Researcher: A phenylalanine sits among charged residues on a helix of our target, cytochrome c from Marinospirillum.

The target sequence is MQNKKWLPLGAALILTLGLSLPMHAGSLSEDVDLRIETFDEIDRLFKALRFKVVNMRSEDHKGAMEYSDQLIRHAYRLPGLFEEPSPREQFPQSRARPQIWDRKDRYDFLLNQFTDNLEEIHELLEQERLTDAGRLIDRTAQSCRQCHNTFRYR

The starting minibinder is RRRRRLVRQLRRNYEAFLAQVEARRAARARRRRRRRDDFDDDDEDEDEERTDELQAEVMREHLEKAMEAADEGDDDDDDDDA

Computed backbone of the complex, before any changes:
Amino acid sequence: MQNKKWLPLGAALILTLGLSLPMHAGSLSEDVDLRIETFDEIDRLFKALRFKVVNMRSEDHKGAMEYSDQLIRHAYRLPGLFEEPSPREQFPQSRARPQIWDRKDRYDFLLNQFTDNLEEIHELLEQERLTDAGRLIDRTAQSCRQCHNTFRYR
Amino acid sequence: RRRRRLVRQLRRNYEAFLAQVEARRAARARRRRRRRDDFDDDDEDEDEERTDELQAEVMREHLEKAMEAADEGDDDDDDDDA
Repeated sequence: MQNKKWLPLGAALILTLGLSLPMHAGSLSEDVDLRIETFDEIDRLFKALRFKVVNMRSEDHKGAMEYSDQLIRHAYRLPGLFEEPSPREQFPQSRARPQIWDRKDRYDFLLNQFTDNLEEIHELLEQERLTDAGRLIDRTAQSCRQCHNTFRYR
Repeated sequence: RRRRRLVRQLRRNYEAFLAQVEARRAARARRRRRRRDDFDDDDEDEDEERTDELQAEVMREHLEKAMEAADEGDDDDDDDDA
């Protein structure tokens, strides 16, 4: 009777942001919520990409390319979401330290390194250089941890 | 058929991975039974569980896509909804 496969139910989502509009939803509060969601998606995509490249290798190269492309697009949304100071001290849902804005040139430099690394990873994947891509993925993960130790609360 | 052999191989890989996930869950449970303090060990266990769940989802997604491709190669789901 039912000979259809179970559909992957993608995570349903999403659109709660901006839909249940309060009487006041400043654009800064929306930026904070959006950057939290953007970081969550970047984290998911990066870890999934690492698994596809390091553990699955050529078994899912098409999936690795798709995740790398999505990762890059999400990462480029970040700079616009950190323009105004909005640390945890003002927005308790955030894990951002004030040092992001006190040292904004340093933060922006590290963020640019991250996105540059993601583009290089994508290029290596296009060239099917999986070992080199995996090494850069691992170096990028280490850079993320060091950046988080400086700019993010636990 | 090549697609069906691939599906069987991916299914075996996925099932072996799930067995590893269960072994790690058992190891985490053993650690919690020995724990005297409630430091940040819960956060490490949560991170391990989240990693296992993500990786299992990635493998499941890949298997499902391969199954869809194999079914499209020999499927007539028009009117045999019998």

What does it touch?

Modeller: Its second helix lies across the target's Lys47, Ala48, Phe51 and Lys52. All structures and binding outcomes here are computed, not measured. Each variant is compared with the parent, the best design so far.

Researcher: Binder Asp43 grazes target Arg154, while Glu64, Glu68 and loop residue Asp80 make no steady contact. Is D43E+E64D+E68I+D80N something I'd regret ordering?

Modeller: Not really; predicted binding is about unchanged, so the parent stays. None of the new side chains holds onto the target.

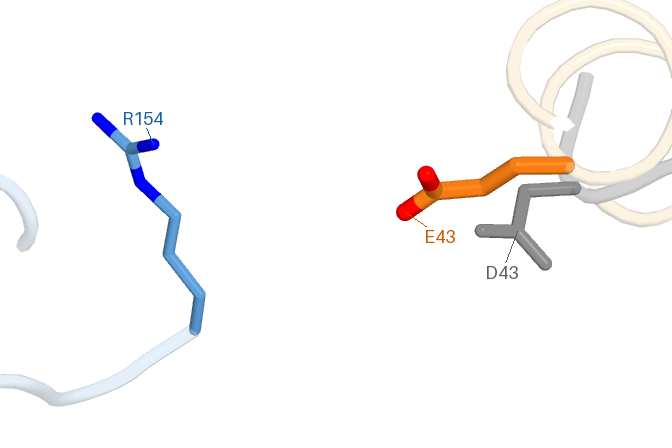
D43E near target Arg154, with the old side chain gray, the new one orange and target residues blue. In every panel, a dashed line is a polar contact in that particular model; some don't hold up in repeat predictions, and the text doesn't count them.

Researcher: Phe17, on the binder's first helix, brushes target Phe51. Will F17K let it engage more strongly?

Modeller: Yes, the prediction is stronger, and this becomes the parent. Lys17 also only brushes Phe51, so the contacts don't explain the gain.

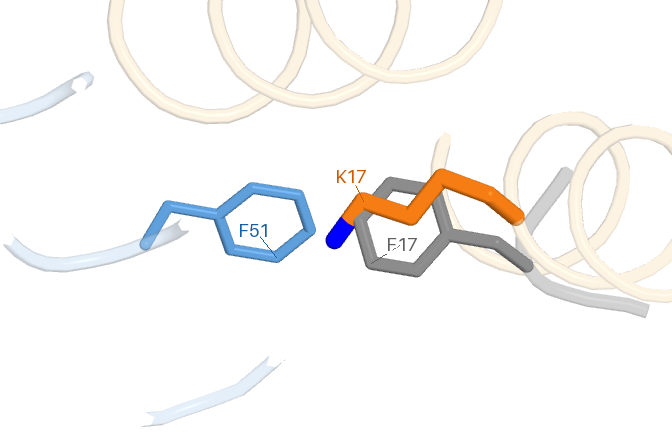
F17K beside target Phe51.

Researcher: Binder His62 rests against target Met56 and Asp60 and hydrogen-bonds to the Glu59 backbone. Our Gln20, Val21 and Glu49 lack steady contacts. Comment on whether Q20R+V21A+E49N+H62E favours binding.

Modeller: It is predicted to be neutral and isn't kept. Glu62 pairs with target Lys52 and hydrogen-bonds to Ser58, but lies against like-charged Asp60. The other three still make no contact.

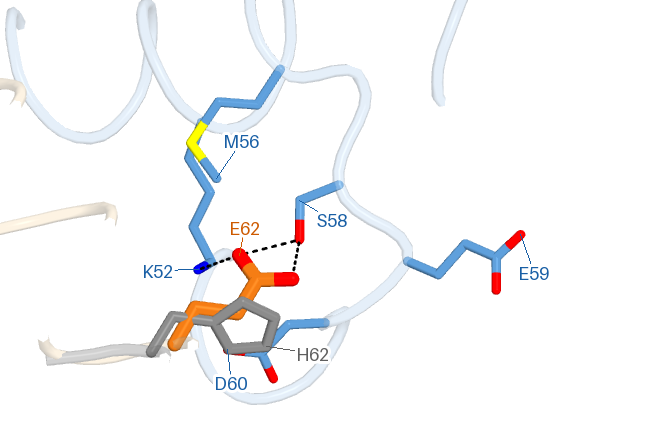
H62E with target Lys52, Met56, Ser58, Glu59 and Asp60.

Researcher: Binder Leu10 and Asn13 graze target Glu59, and our Thr51 grazes target Lys47. How does binding shift with L10N+N13R+T51Q+H62Y?

Modeller: Sharply downward in the prediction, with no reliable pose. Tyrosine may fit poorly against the target's loop, but any of the four could be responsible.

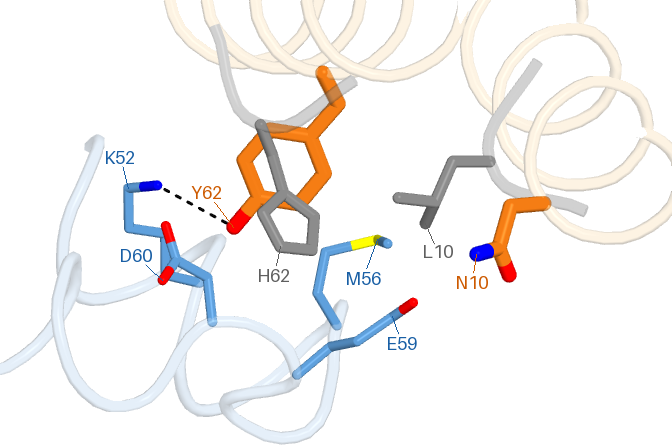
H62Y and L10N with target Lys52, Met56, Glu59 and Asp60.

Researcher: Binder Glu61 hydrogen-bonds to target Tyr67. Would I regret E61H?

Modeller: Probably; predicted binding gets much worse. His61 finds no steady partner, and neighbouring His62 loses its bond to the target's backbone. A carboxylate accepts a hydrogen bond from tyrosine well, which may steady this end of the helix.

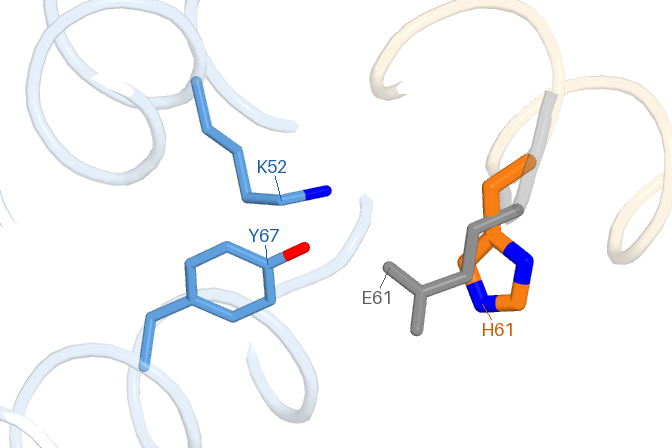
E61H with target Lys52 and Tyr67.

Researcher: Binder Asp40 pairs with target Arg154, and our Gln55 leans on target Phe51. Our Thr51 skims Lys47, and Glu57 is free. Will D40Q+T51E+Q55V+E57H engage more strongly?

Modeller: No, far less strongly by prediction, and no dependable pose emerges. Losing the salt bridge or shortening the side chain over Phe51 could matter, but neither is isolated.

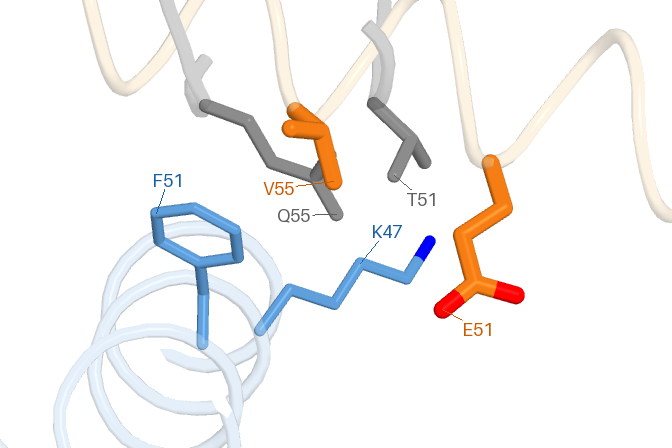
Q55V and T51E with target Lys47 and Phe51.

Researcher: Binder Leu54 nestles against target Arg44, Lys47 and Ala48. Does L54R favour or disfavour binding?

Modeller: It heavily disfavours predicted binding, leaving no credible pose. Alanine and the hydrocarbon stems of arginine and lysine offer a nonpolar seat edged with positive charge, probably a poor home for a long cation.

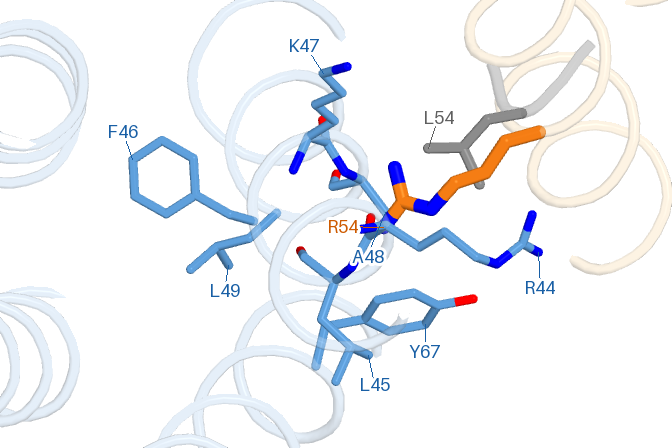
L54R laid onto the parent's pose, with target Arg44 through Leu49 and Tyr67.

Researcher: Binder Gln9 and Glu57 have no steady partners, Glu61 holds target Tyr67, and His62 meets the target's loop. How does binding shift with Q9S+E57Y+E61D+H62Y?

Modeller: The prediction drops steeply. Asp61 still bonds to Tyr67, Tyr57 grazes target Arg44 and Tyr67, and Ser9 is free. Tyr62 lies against Met56 and Asp60 without histidine's backbone bond, a possible cause among several.

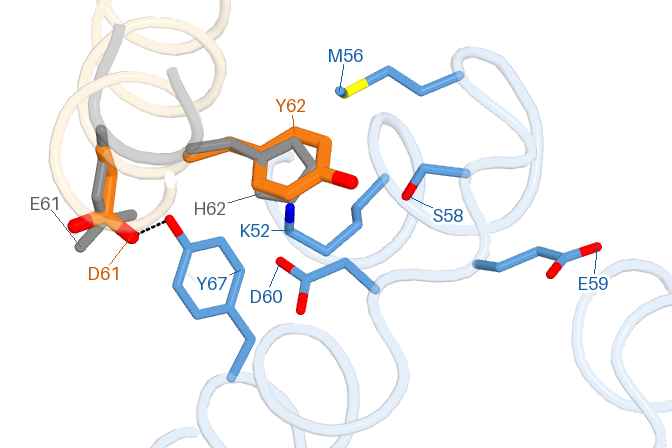
H62Y and E61D with target Lys52, Met56, Ser58, Glu59, Asp60 and Tyr67.

Researcher: L54F puts a ring where our leucine meets target Arg44, Lys47 and Ala48. Would I regret ordering it?

Modeller: Probably; modelled binding is far worse, without a trustworthy pose. Being hydrophobic seems insufficient here, and the ring may be too bulky.

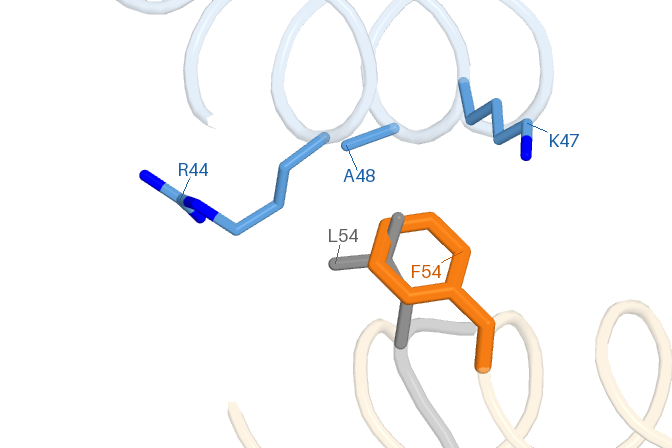
L54F with target Arg44, Lys47 and Ala48.

Researcher: Will E61F, replacing our hydrogen-bond partner for target Tyr67, engage more strongly?

Modeller: No, it is predicted to be much weaker. Phe61 merely brushes Tyr67, our Val58 loses target Lys52, and His62 loses its backbone bond. Aromatic contact apparently cannot replace the hydrogen bond.

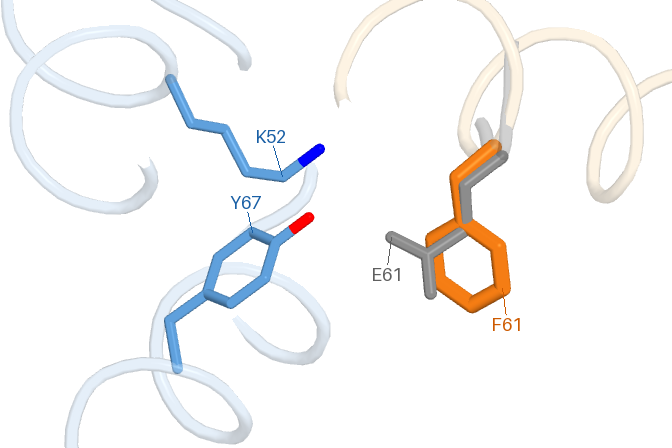
E61F with target Lys52 and Tyr67.

Researcher: Comment on H62E alone, replacing the histidine that touches target Met56, Glu59 and Asp60.

Modeller: It favours predicted binding and becomes the parent. Glu62 forms a salt bridge with target Lys52 and a hydrogen bond to Ser58. Our Val58 gains Tyr67, Met59 gains Met56, and Lys65 switches from target Glu66 to Asp60. These likely outweigh repulsion between Glu62 and Asp60. Its earlier companions, Q20R+V21A+E49N, seem to have masked the benefit.

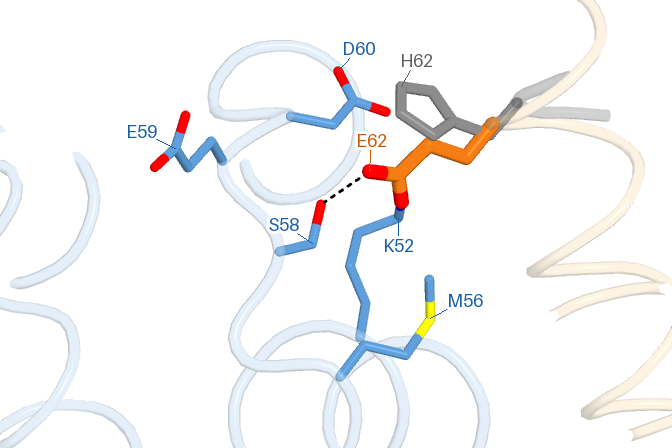
H62E with target Lys52, Met56, Ser58, Glu59 and Asp60.

Researcher: Binder Phe39 and Glu68 lack steady contacts, our Asp43 skims target Arg154, and Leu54 occupies its seat over Ala48. How does binding shift with F39E+D43E+L54I+E68A?

Modeller: Upward in the prediction, so all four carry forward. Ile54 keeps leucine's partners, Glu43 pairs with target Arg95, and Glu39 and Ala68 stay free. Our Arg50 now bonds to the target's Asp40 backbone and pairs with its Asp43, though close to like-charged Lys47. The added polar contacts may help, but no single substitution can be credited.

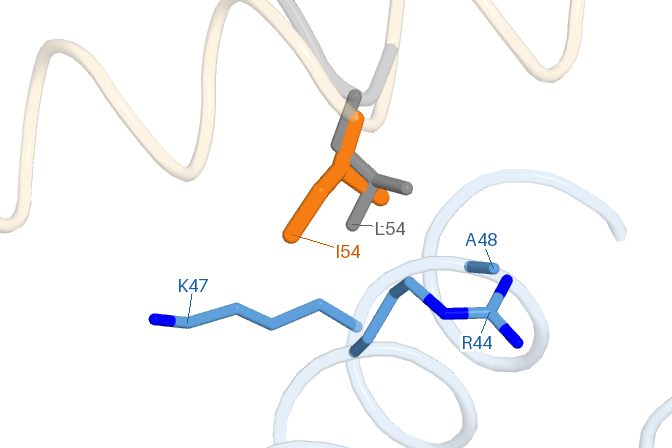
L54I with target Arg44, Lys47 and Ala48.

Researcher: Ala27, on our first helix, has no steady target contact. Would I regret A27E?

Modeller: Not really; expected binding is much the same, and the parent stays. Glu27 finds no partner either.

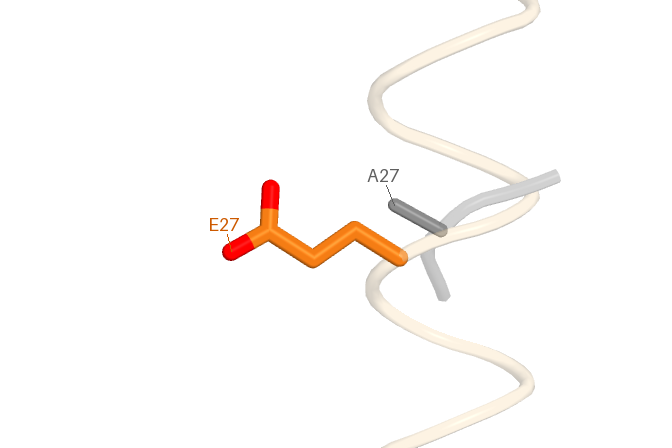
A27E, with no target residue close enough to draw.

Researcher: Binder Asn13 makes no lasting contact in this parent. Will N13E engage more strongly?

Modeller: No, about as strongly in the prediction, so it isn't kept. The added charge also stays clear of the target.

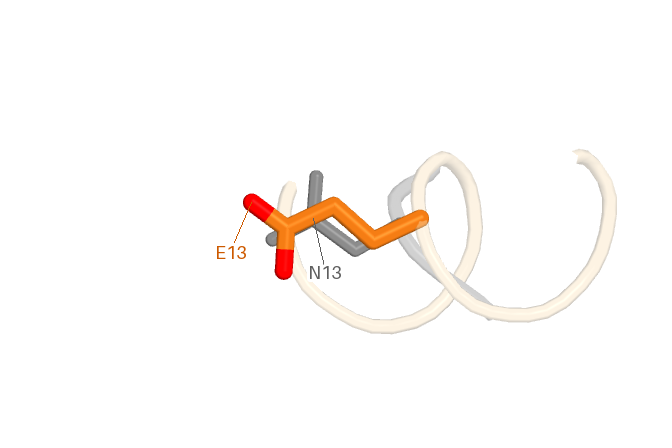
N13E, with no target residue near enough to show.

Researcher: Our Glu43 holds target Arg95, Glu61 holds Tyr67, Glu62 holds Lys52 and Ser58, and Lys65 holds Asp60. Does E43L+E61L+E62Q+K65R favour binding?

Modeller: It strongly disfavours it in the prediction. Leu43 rests on target Arg154, Leu61 hardly reaches Tyr67, and Gln62 keeps only a hydrogen bond to Lys52. Arg65 preserves the Asp60 bridge. Removing three carboxylates is the likely cost, though their shares are unknown.

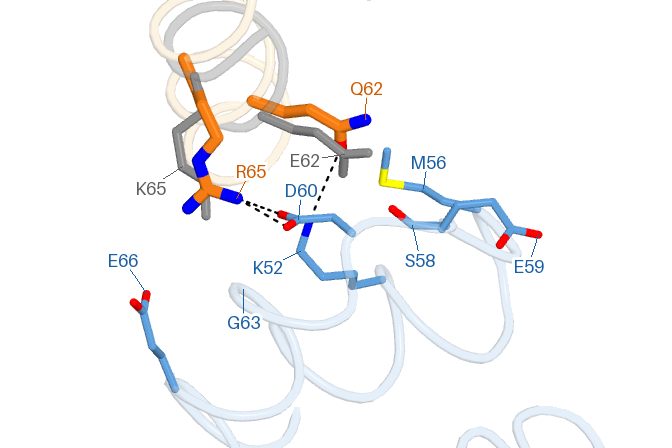
E62Q and K65R with target Lys52, Met56, Ser58, Glu59, Asp60, Gly63 and Glu66.

Researcher: Binder Asp40 now has no steady partner. How does binding shift with D40E?

Modeller: Predicted binding doesn't appreciably shift, and the parent stands. Glu40 does reach target Arg154, but a peripheral salt bridge may add little when water competes for both charges.

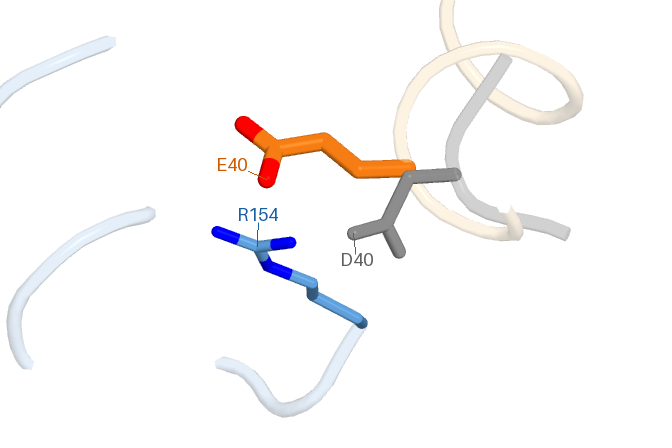
D40E with target Arg154.

Researcher: Glu15, on our first helix, has no lasting target contact. Would I regret E15R?

Modeller: Not really; modelled binding is about level, so it isn't adopted. Arg15 makes no contact either, which probably explains why reversing the charge matters little.

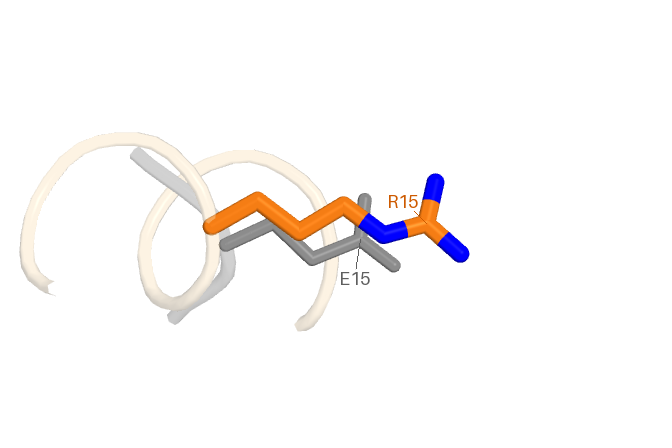
E15R, with no target residue close enough to draw.

Researcher: Which design is best overall?

Modeller: The one carrying F17K+F39E+D43E+L54I+H62E+E68A, with a confidently modelled interface and far better predicted binding than the start.

Its sequence is RRRRRLVRQLRRNYEAKLAQVEARRAARARRRRRRRDDEDDDEEDEDEERTDEIQAEVMREELEKAMAAADEGDDDDDDDDA

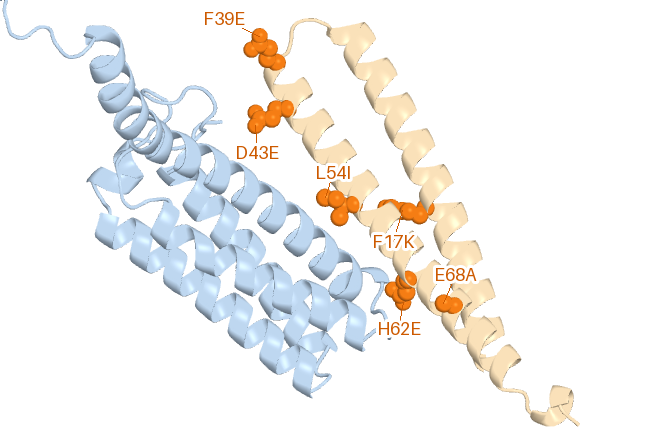
The final complex, with the target pale blue, the binder pale orange and side chains that differ from the start as orange spheres.

Researcher: What does this target want from a binder?

Modeller: The predictions favour a helix with a compact, largely nonpolar centre. Binder position 54 suits leucine or isoleucine over target Arg44, Lys47 and Ala48. Our Gln55, Val58 and Met59 cover target Phe51, although none is varied alone.

Around that centre they favour matched polar partners: binder Glu61 for target Tyr67, and Glu62 for Lys52 and Ser58. The best design also pairs its Lys65 with target Asp60, its Arg50 with target Asp43, its Asp47 with target Lys47 and its Glu43 with target Arg95, with individual contributions unknown. Lysine is preferred to phenylalanine at binder position 17, for unclear reasons.

The predictions argue against arginine or phenylalanine at binder position 54, and against histidine or phenylalanine at 61. Tyrosine at 62 is suspect, though it only appears alongside other substitutions. Changing charge at binder positions 13, 15 or 27, or lengthening the acid at 40, is expected to gain little.